A nanobody against Bacteroidota glyceraldehyde-3-phosphate dehydrogenase

The starting design is a 116-residue nanobody set against a largely hydrophobic helix in a sequence from Bacteroidota glyceraldehyde-3-phosphate dehydrogenase. All structures and binding effects here are computed, not measured.

Target: MKKIAINGFGRIGRAALKIITETADLEVVGINDLMSIENAAYLLKYDSNYGKYEKDVRIEGDTIVVDGKMVKYTSIREIEKLPWKDIKRISL

Starting design: QVQLQESGGGLVQPGGSLRLSCAASGDISSFDLLGWYRQSPGKQRELVATILGNGIPLHVYSVKGRFTISRENAKNAWYLQMNSLKPEDTGVYYCHAASRSGGDSWGQGTQVTVSS

Here is the predicted structure of the unmutated complex.
């Protein structure tokens, strides 16, 4: 299972997360965006462009849990400080 | 807005192969998502495969090992090689492109029919 982190959680980043959760052999383990984790989880679940997301979305501390999978959430401005050096990163 | 045109659909027997092509009217190197979707009669359009902006190809579980998405930036095109086709793969296949700064672009669709 290849582990992926997403930098940027706007419309494209949220689409990428949803796509990867349907994809074989990949797992999203991290998200970085300047919006609050609460706004991020809300938009992931209730983005009106495509209706309500069917999978479960909840927050546990600094983690968004999507369909039981834990995704670490950060809000770091300087991308060189992201804690993903050993994880394949997707900047969106 | 970039315009997209699919080609390569058709009628094929189960176990057969087809290769779909999507031709774009402009440069595709800046897109964050380049993909293929399909729509069977009476169902919603569903993802088949996508290429992320960093070049990573992604395939949904139902087509993994049978379908392969690829791209040629120099030709402003991307492809879906479909092998070991099954009747349940029947549908209209749409190419899709999206970027952070633009909206989504869709092709007009190409029919794929897998008939036993």
């Amino acid at each position: 299972m290849k582990k992926i982190a997403i930098n940027g959680f706007g419309r494209i980043g949220r689409a990428a997360l949803k796509i990867i959760t349907e994809t074989a052999d990949l797992e999203v383990v991290g998200i970085n965006d300047l919006m609050s984790i609460e706004n991020a989880a809300y938009l992931l679940k209730y983005d009106s462009n495509y209706g309500k997301y069917e999978k479960d979305v909840r927050i546990e501390g600094d983690t968004i849990v999507v369909d039981g999978k834990m995704v670490k959430y950060t809000s770091i401005r300087e991308i060189e400080k992201l804690p993903w050096k050993d994880i394949k990163r997707i900047s969106l | 807005q970039v315009q997209l045109q699919e080609s390569g659909g058709g009628l094929v027997q189960p176990g057969g192969s087809l290769r779909l092509s999507c031709a774009a009217s402009g440069d595709i190197s800046s897109f964050d998502l380049l993909g293929w979707y399909r729509q069977s009669p009476g169902k919603q359009r569903e993802l088949v495969a996508t290429i992320l902006g960093n070049g990573i190809p992604l395939h949904v579980y139902s087509v993994k090992g049978r379908f392969t998405i690829s791209r040629e930036n120099a030709k402003n095109a991307w492809y879906l090689q479909m092998n070991s086709l099954k009747p349940e793969d029947t549908g209209v296949y749409y190419c899709h492109a999206a970027s952070r700064s633009g909206g989504d672009s869709w092709g007009q669709g190409t029919q794929v029919t897998v008939s036993s």

Numbering is sequential along each chain, not by an antibody scheme. Binder Leu33, Leu47, Thr50 and Leu58 surround the target's helical Ile19, while CDR2 residues Leu52 and Ile56 meet target Ile90 and Lys88. Framework Tyr61 and Lys64 cover target Glu22 through Asp25, and CDR3 reaches target Arg11, Ile12 and Tyr50. This design is the first reference, the running best from which each mutant is made.

1. With glycine in place of Leu58, predicted affinity rises sharply, and this mutant becomes the reference. The CDR2 leucine rests on target Ile19, Thr23 and Leu26, whereas glycine only grazes the surface. Removing bulk may let the binder settle closer: its Leu33 trades target Ile19 for Ala15 and Ala16, and its Leu52 gains target Ile4. A backbone hydrogen bond to target Glu22 and a salt bridge to Asp25 are lost.

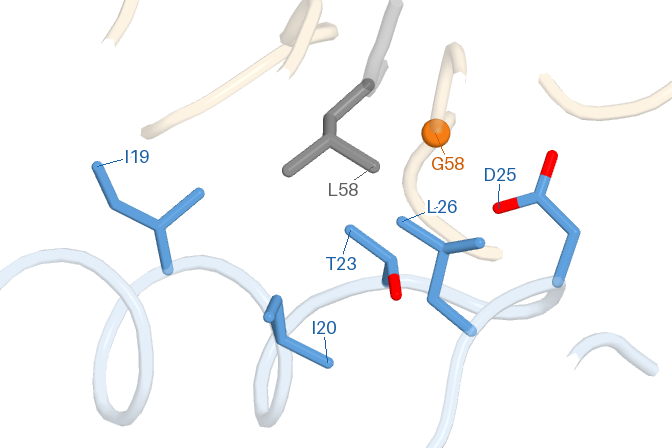
Glycine in place of Leu58 near target Ile19, Thr23 and Leu26, with the old side chain gray, the new residue orange and the target blue. Throughout, dashed lines are the polar contacts of just the one model drawn; the text counts only contacts that most of the models share.

2. Tyrosine in place of Leu52 is computed to be inconsequential. The ring keeps target Ile20 and Ile90 but loses Ile4 and Leu26. Binder Lys64 regains its salt bridge to target Asp25, perhaps compensating.

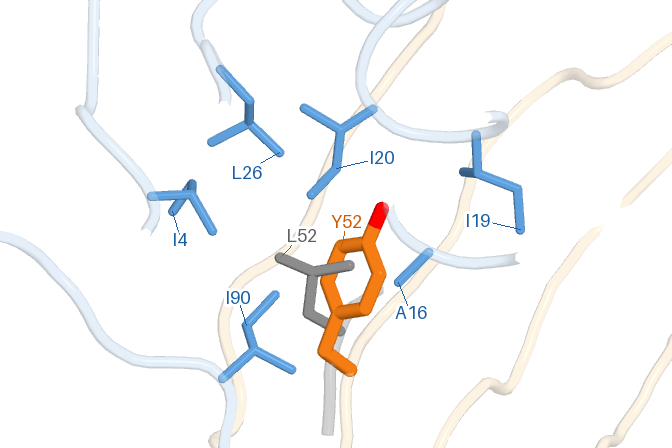
Tyrosine in place of Leu52, near target Ile20 and Ile90.

3. The predicted effect of histidine in place of Gly58 is strongly detrimental. The binder no longer finds a reliable placement, probably because a ring cannot fit where glycine skims target Thr23, Asp25 and Leu26.

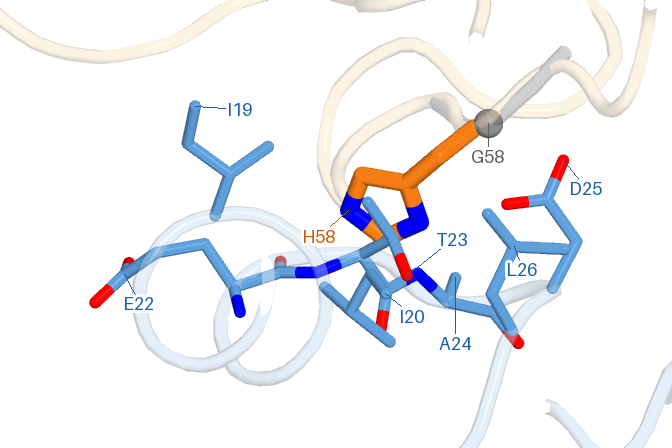
Histidine in place of Gly58, overlaid on the reference pose near target Thr23, Asp25 and Leu26.

4. For isoleucine in place of Pro57, modelled binding is unaltered. Both residues only brush target Asp25 and Leu26, so the added hydrophobic surface seems to have little to cover.

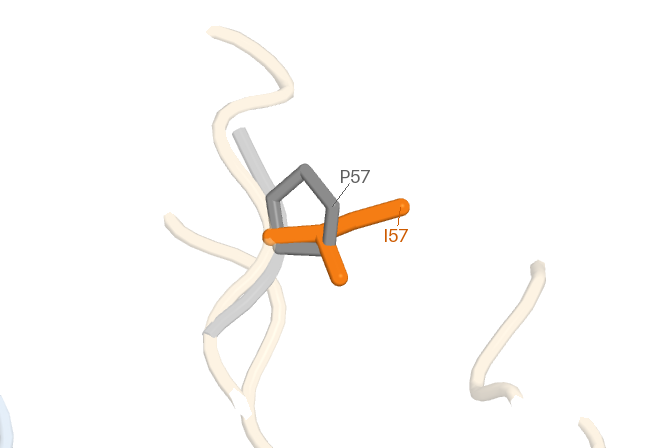
Isoleucine in place of Pro57, with no target residue close enough to draw.

5. Introducing arginine in place of His59 is expected to lower binding greatly. This CDR2 histidine hydrogen-bonds through its backbone to target Ala24 and Asp25, and through its side chain to Asp25. Arginine gives no dependable complex despite its complementary charge, suggesting that fit against this loop matters more.

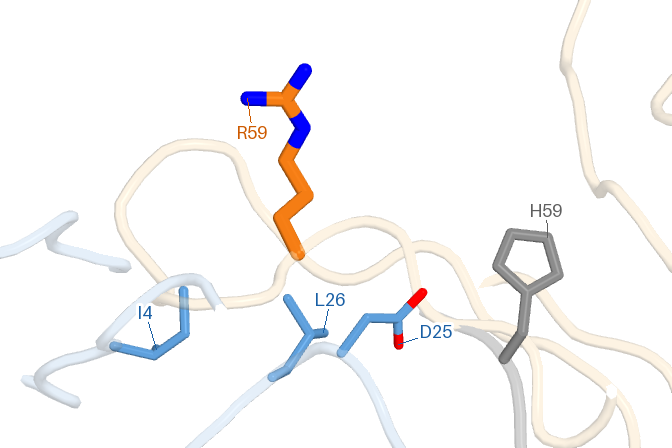
Arginine in place of His59, overlaid on the reference pose near target Asp25 and Leu26.

6. Glutamine in place of Leu52, aspartate in place of Asn54, methionine in place of Ala98 and glutamine in place of Ser99 together diminish predicted affinity severely. No convincing placement remains. A polar amide among target Ile4, Ile20, Leu26 and Ile90, where binder Leu52 sits, is a plausible cause, but no edit is isolated.

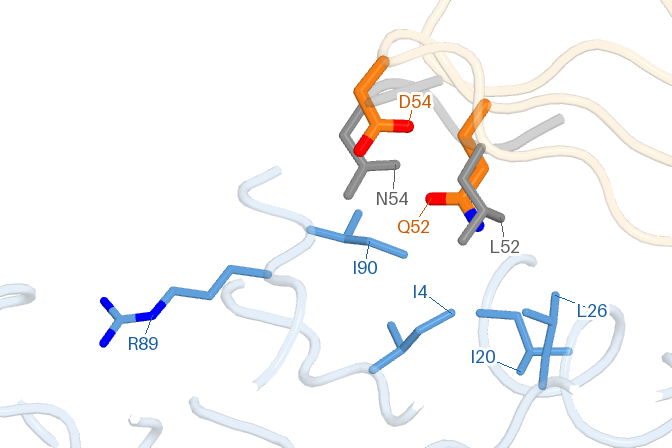
Glutamine in place of Leu52 and aspartate in place of Asn54, near target Ile20, Arg89 and Ile90.

7. With arginine in place of Leu33, aspartate in place of Thr50, valine in place of Ile56 and glycine in place of Ser99, computed affinity falls steeply. The binder's position becomes uncertain. Its Leu33 and Thr50 cover target Ile12, Ala15, Ala16 and Ile19 in the reference, so burying charges there may be costly, though the other edits could contribute.

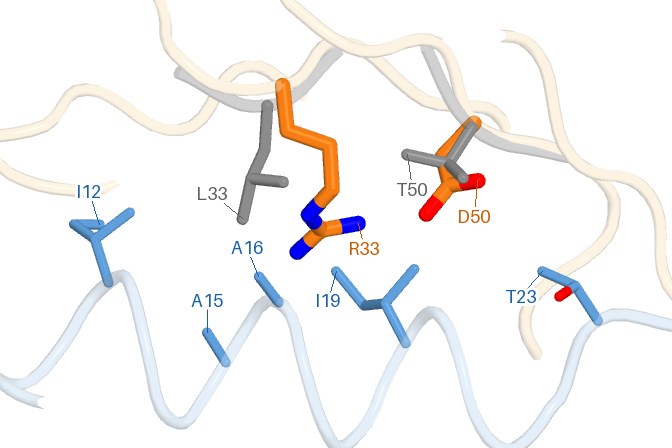
Arginine in place of Leu33 and aspartate in place of Thr50, overlaid on the reference pose near target Ile12 and Ile19.

8. Lysine in place of Gly58 is predicted to be highly detrimental. Glycine's light contact with the target loop gives way to no trustworthy arrangement. Leucine, histidine and lysine differ chemically yet all trail glycine, which points to a lack of room.

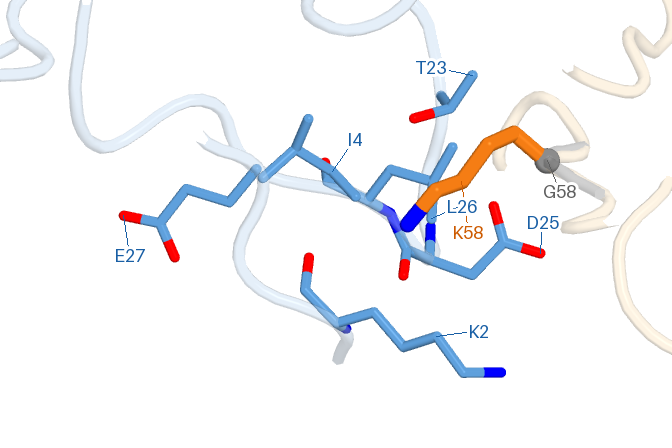
Lysine in place of Gly58, overlaid on the reference pose near target Thr23, Asp25 and Leu26.

9. The modelled effect of leucine in place of Ala98 is favorable, and this mutant becomes the reference. Alanine scarcely reaches target Ile12 from CDR3, while leucine lies against it. Binder Leu33 also shifts from target Ala15 to Ile19, and binder Asp32 leaves target Ile12. Better nonpolar coverage of the helix may contribute.

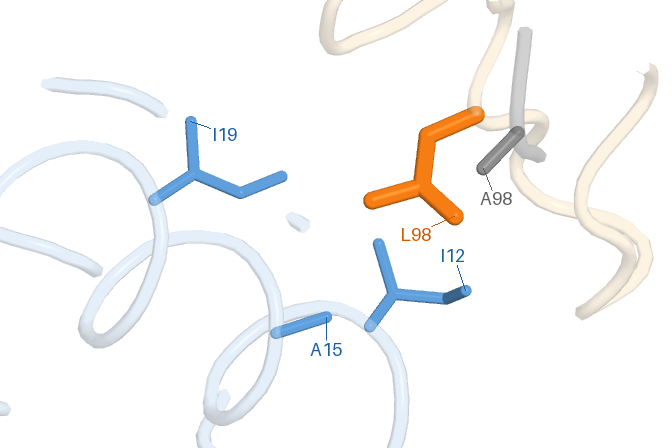
Leucine in place of Ala98, near target Ile12, Ala15 and Ile19.

10. For isoleucine in place of Leu52, computed binding is unchanged. The isomer keeps target Ile20 but releases Ile4 and Ile90. Binder Ile56 picks up target Ile4, possibly offsetting the loss.

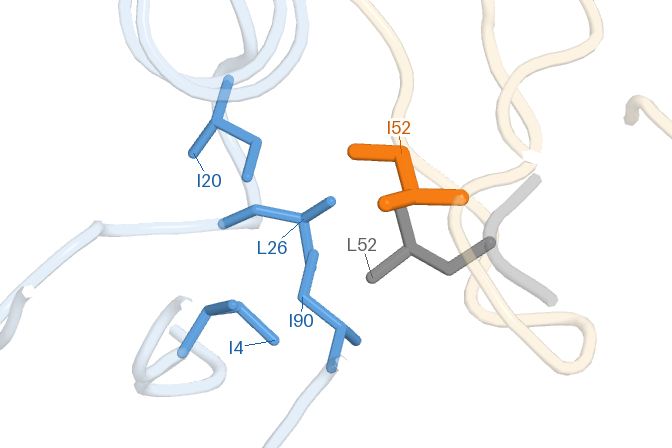
Isoleucine in place of Leu52, near target Ile4, Ile20 and Ile90.

11. Introducing glutamate in place of Arg100 is expected to leave binding intact. Neither side chain holds a lasting contact with the target, which likely explains why reversing this CDR3 charge matters so little.

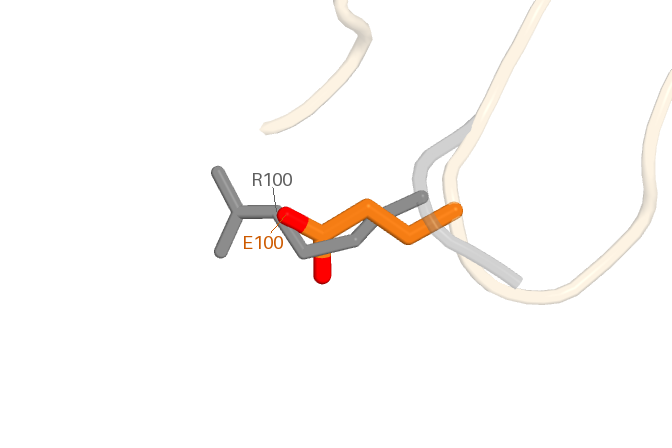
Glutamate in place of Arg100, with no target residue close enough to draw.

12. Asparagine in place of both Asp32 and Ile56, serine in place of Leu98 and arginine in place of Gly102 seem to preserve predicted affinity. Binder Ser98 nearly loses target Ile12, but binder Asn32 gains it, perhaps masking a cost. Binder Asn56 exchanges target Lys2 and Lys88 for Ile4, and the arginine finds no steady partner.

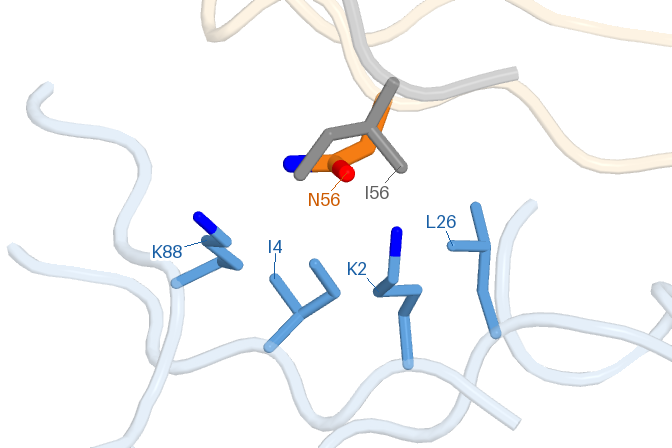
Asparagine in place of Ile56, near target Lys2, Ile4 and Lys88.

13. With alanine in place of Ile56, modelled affinity holds level. Packing against target Lys2 and Lys88 disappears, so those contacts appear dispensable.

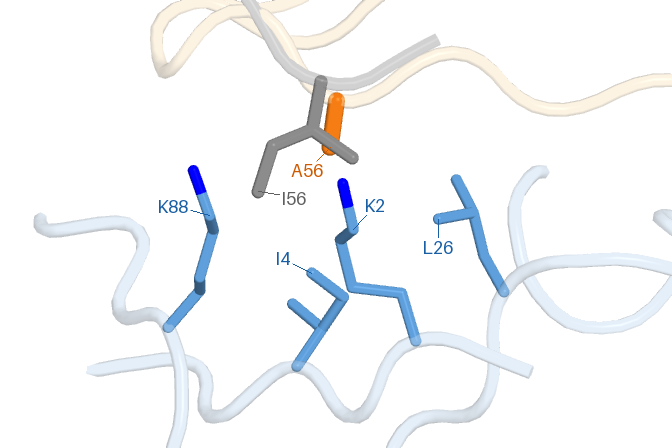
Alanine in place of Ile56, near target Lys2 and Lys88.

14. The mutant with methionine in place of both Leu34 and Leu98, aspartate in place of Asn54 and tyrosine in place of Gly102 is predicted to match the reference. Binder Met98 keeps target Ile12 and adds Ala15, and binder Asp54 forms a salt bridge with target Lys88. The other edited residues stay unengaged. Packing lost elsewhere on target Ile19 and Ile4 may cancel the gains.

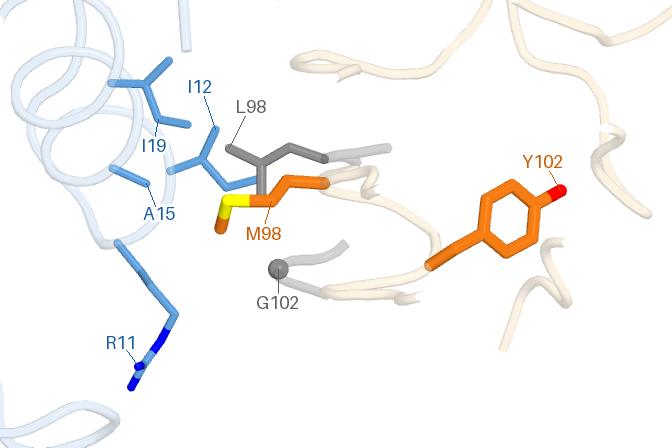
Methionine in place of Leu98 and tyrosine in place of Gly102, with target Arg11, Ile12 and Ala15.

15. The computed effect of arginine in place of Pro57 is neutral. Like proline, arginine hardly meets target Asp25 and Leu26. Binder His59 loses its side-chain hydrogen bond to target Asp25, as it also does in mutant 4, so that bond seems inessential.

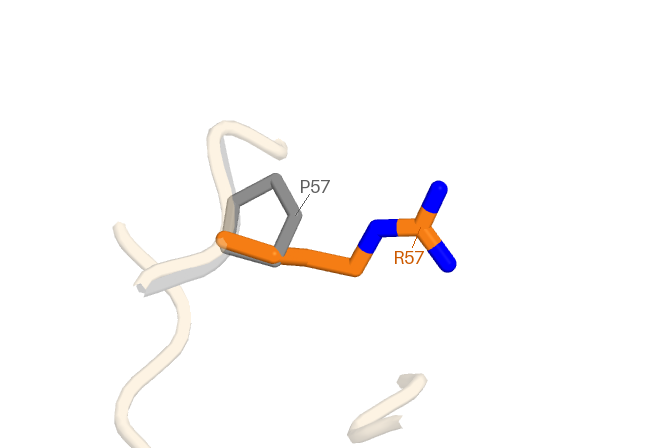
Arginine in place of Pro57, with no target residue close enough to draw.

16. For asparagine in place of Asp32, predicted binding stays about the same. This CDR1 position keeps target Leu92 and adds a hydrogen bond to the backbone of target Ser91, which may merely replace one to water.

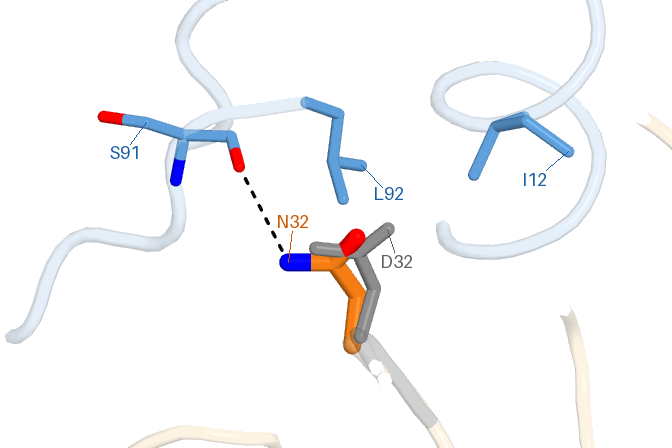
Asparagine in place of Asp32, near target Ser91 and Leu92.

17. Introducing valine in place of Asn54 is expected to leave binding as it is. Asparagine skirts target Arg89 and Ile90, while valine rests on Ile90. The contacts do not explain why the extra packing brings no gain.

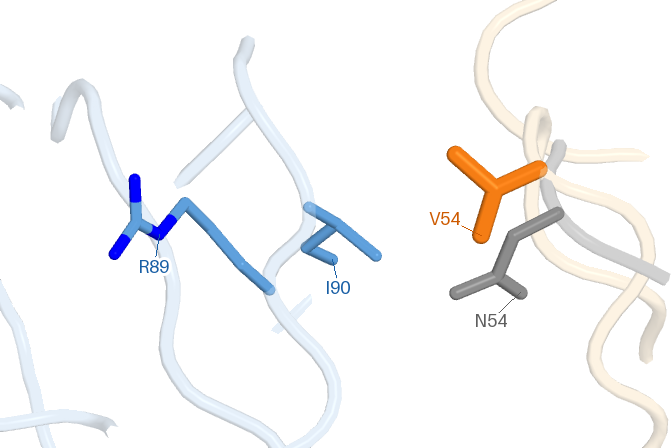
Valine in place of Asn54, near target Arg89 and Ile90.

18. Isoleucine in place of both Leu33 and Leu52, aspartate in place of Asn54 and glutamate in place of Arg100 enhance predicted affinity, and this mutant becomes the reference. Binder Ile33 adds target Ala15 to Ala16 and Ile19, while binder Ile52 keeps target Ile20 and Ile90 but loses Ile4. At previously little-engaged positions, the aspartate forms a salt bridge with target Lys88 and the glutamate leans on target Ile12. The edits at 52 and 100 are neutral alone and the others are never isolated, so the credit belongs to the set.

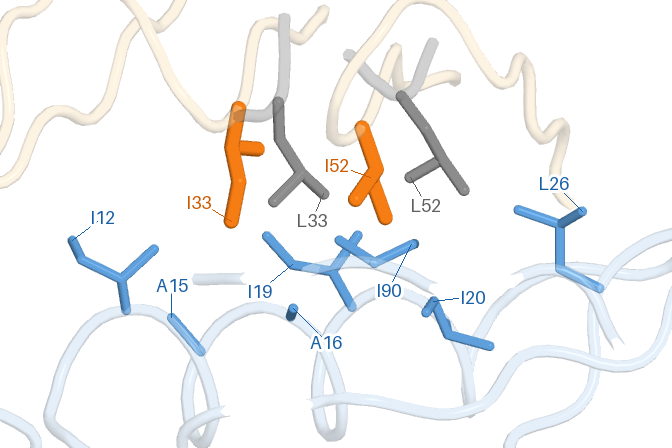
Isoleucine in place of both Leu52 and Leu33, near target Ala15, Ile19, Ile20 and Ile90.

Mutant 18 is the best design overall and is predicted to bind far better than the start. It carries Ile33, Ile52, Asp54, Gly58, Leu98 and Glu100.

Final design: QVQLQESGGGLVQPGGSLRLSCAASGDISSFDILGWYRQSPGKQRELVATIIGDGIPGHVYSVKGRFTISRENAKNAWYLQMNSLKPEDTGVYYCHALSESGGDSWGQGTQVTVSS

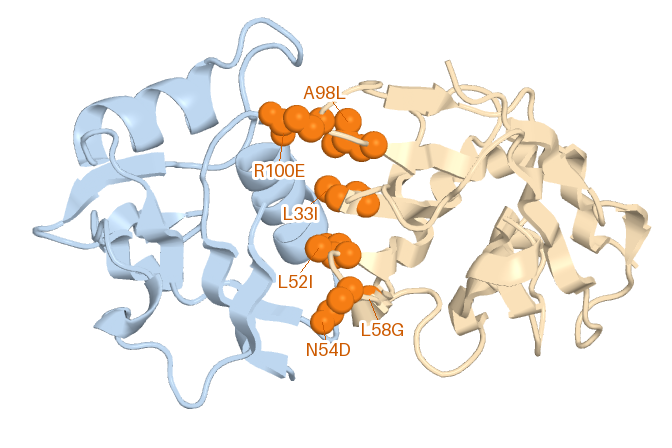
The final complex, with the target pale blue, the binder pale orange and side chains that differ from the start as orange spheres.

The predictions favor a mostly nonpolar binder surface over the target helix: isoleucine or leucine at 33, with Leu47 and Thr50, around target Ile19, and a hydrophobic residue at 52 against target Ile20 and Ile90. At binder 98, facing target Ile12, they prefer leucine to alanine, although methionine and serine are tolerated in combinations. Most clearly, they favor glycine at binder 58 and keeping His59, whose backbone bonds to target Ala24 and Asp25. Aspartate at binder 54 can pair with target Lys88, though its separate value is unknown, and binder positions 32, 56, 57 and 100 accept change. The predictions argue against bulk at 58 and arginine at 59 and, less certainly, against charges at 33 and 50 or glutamine at 52.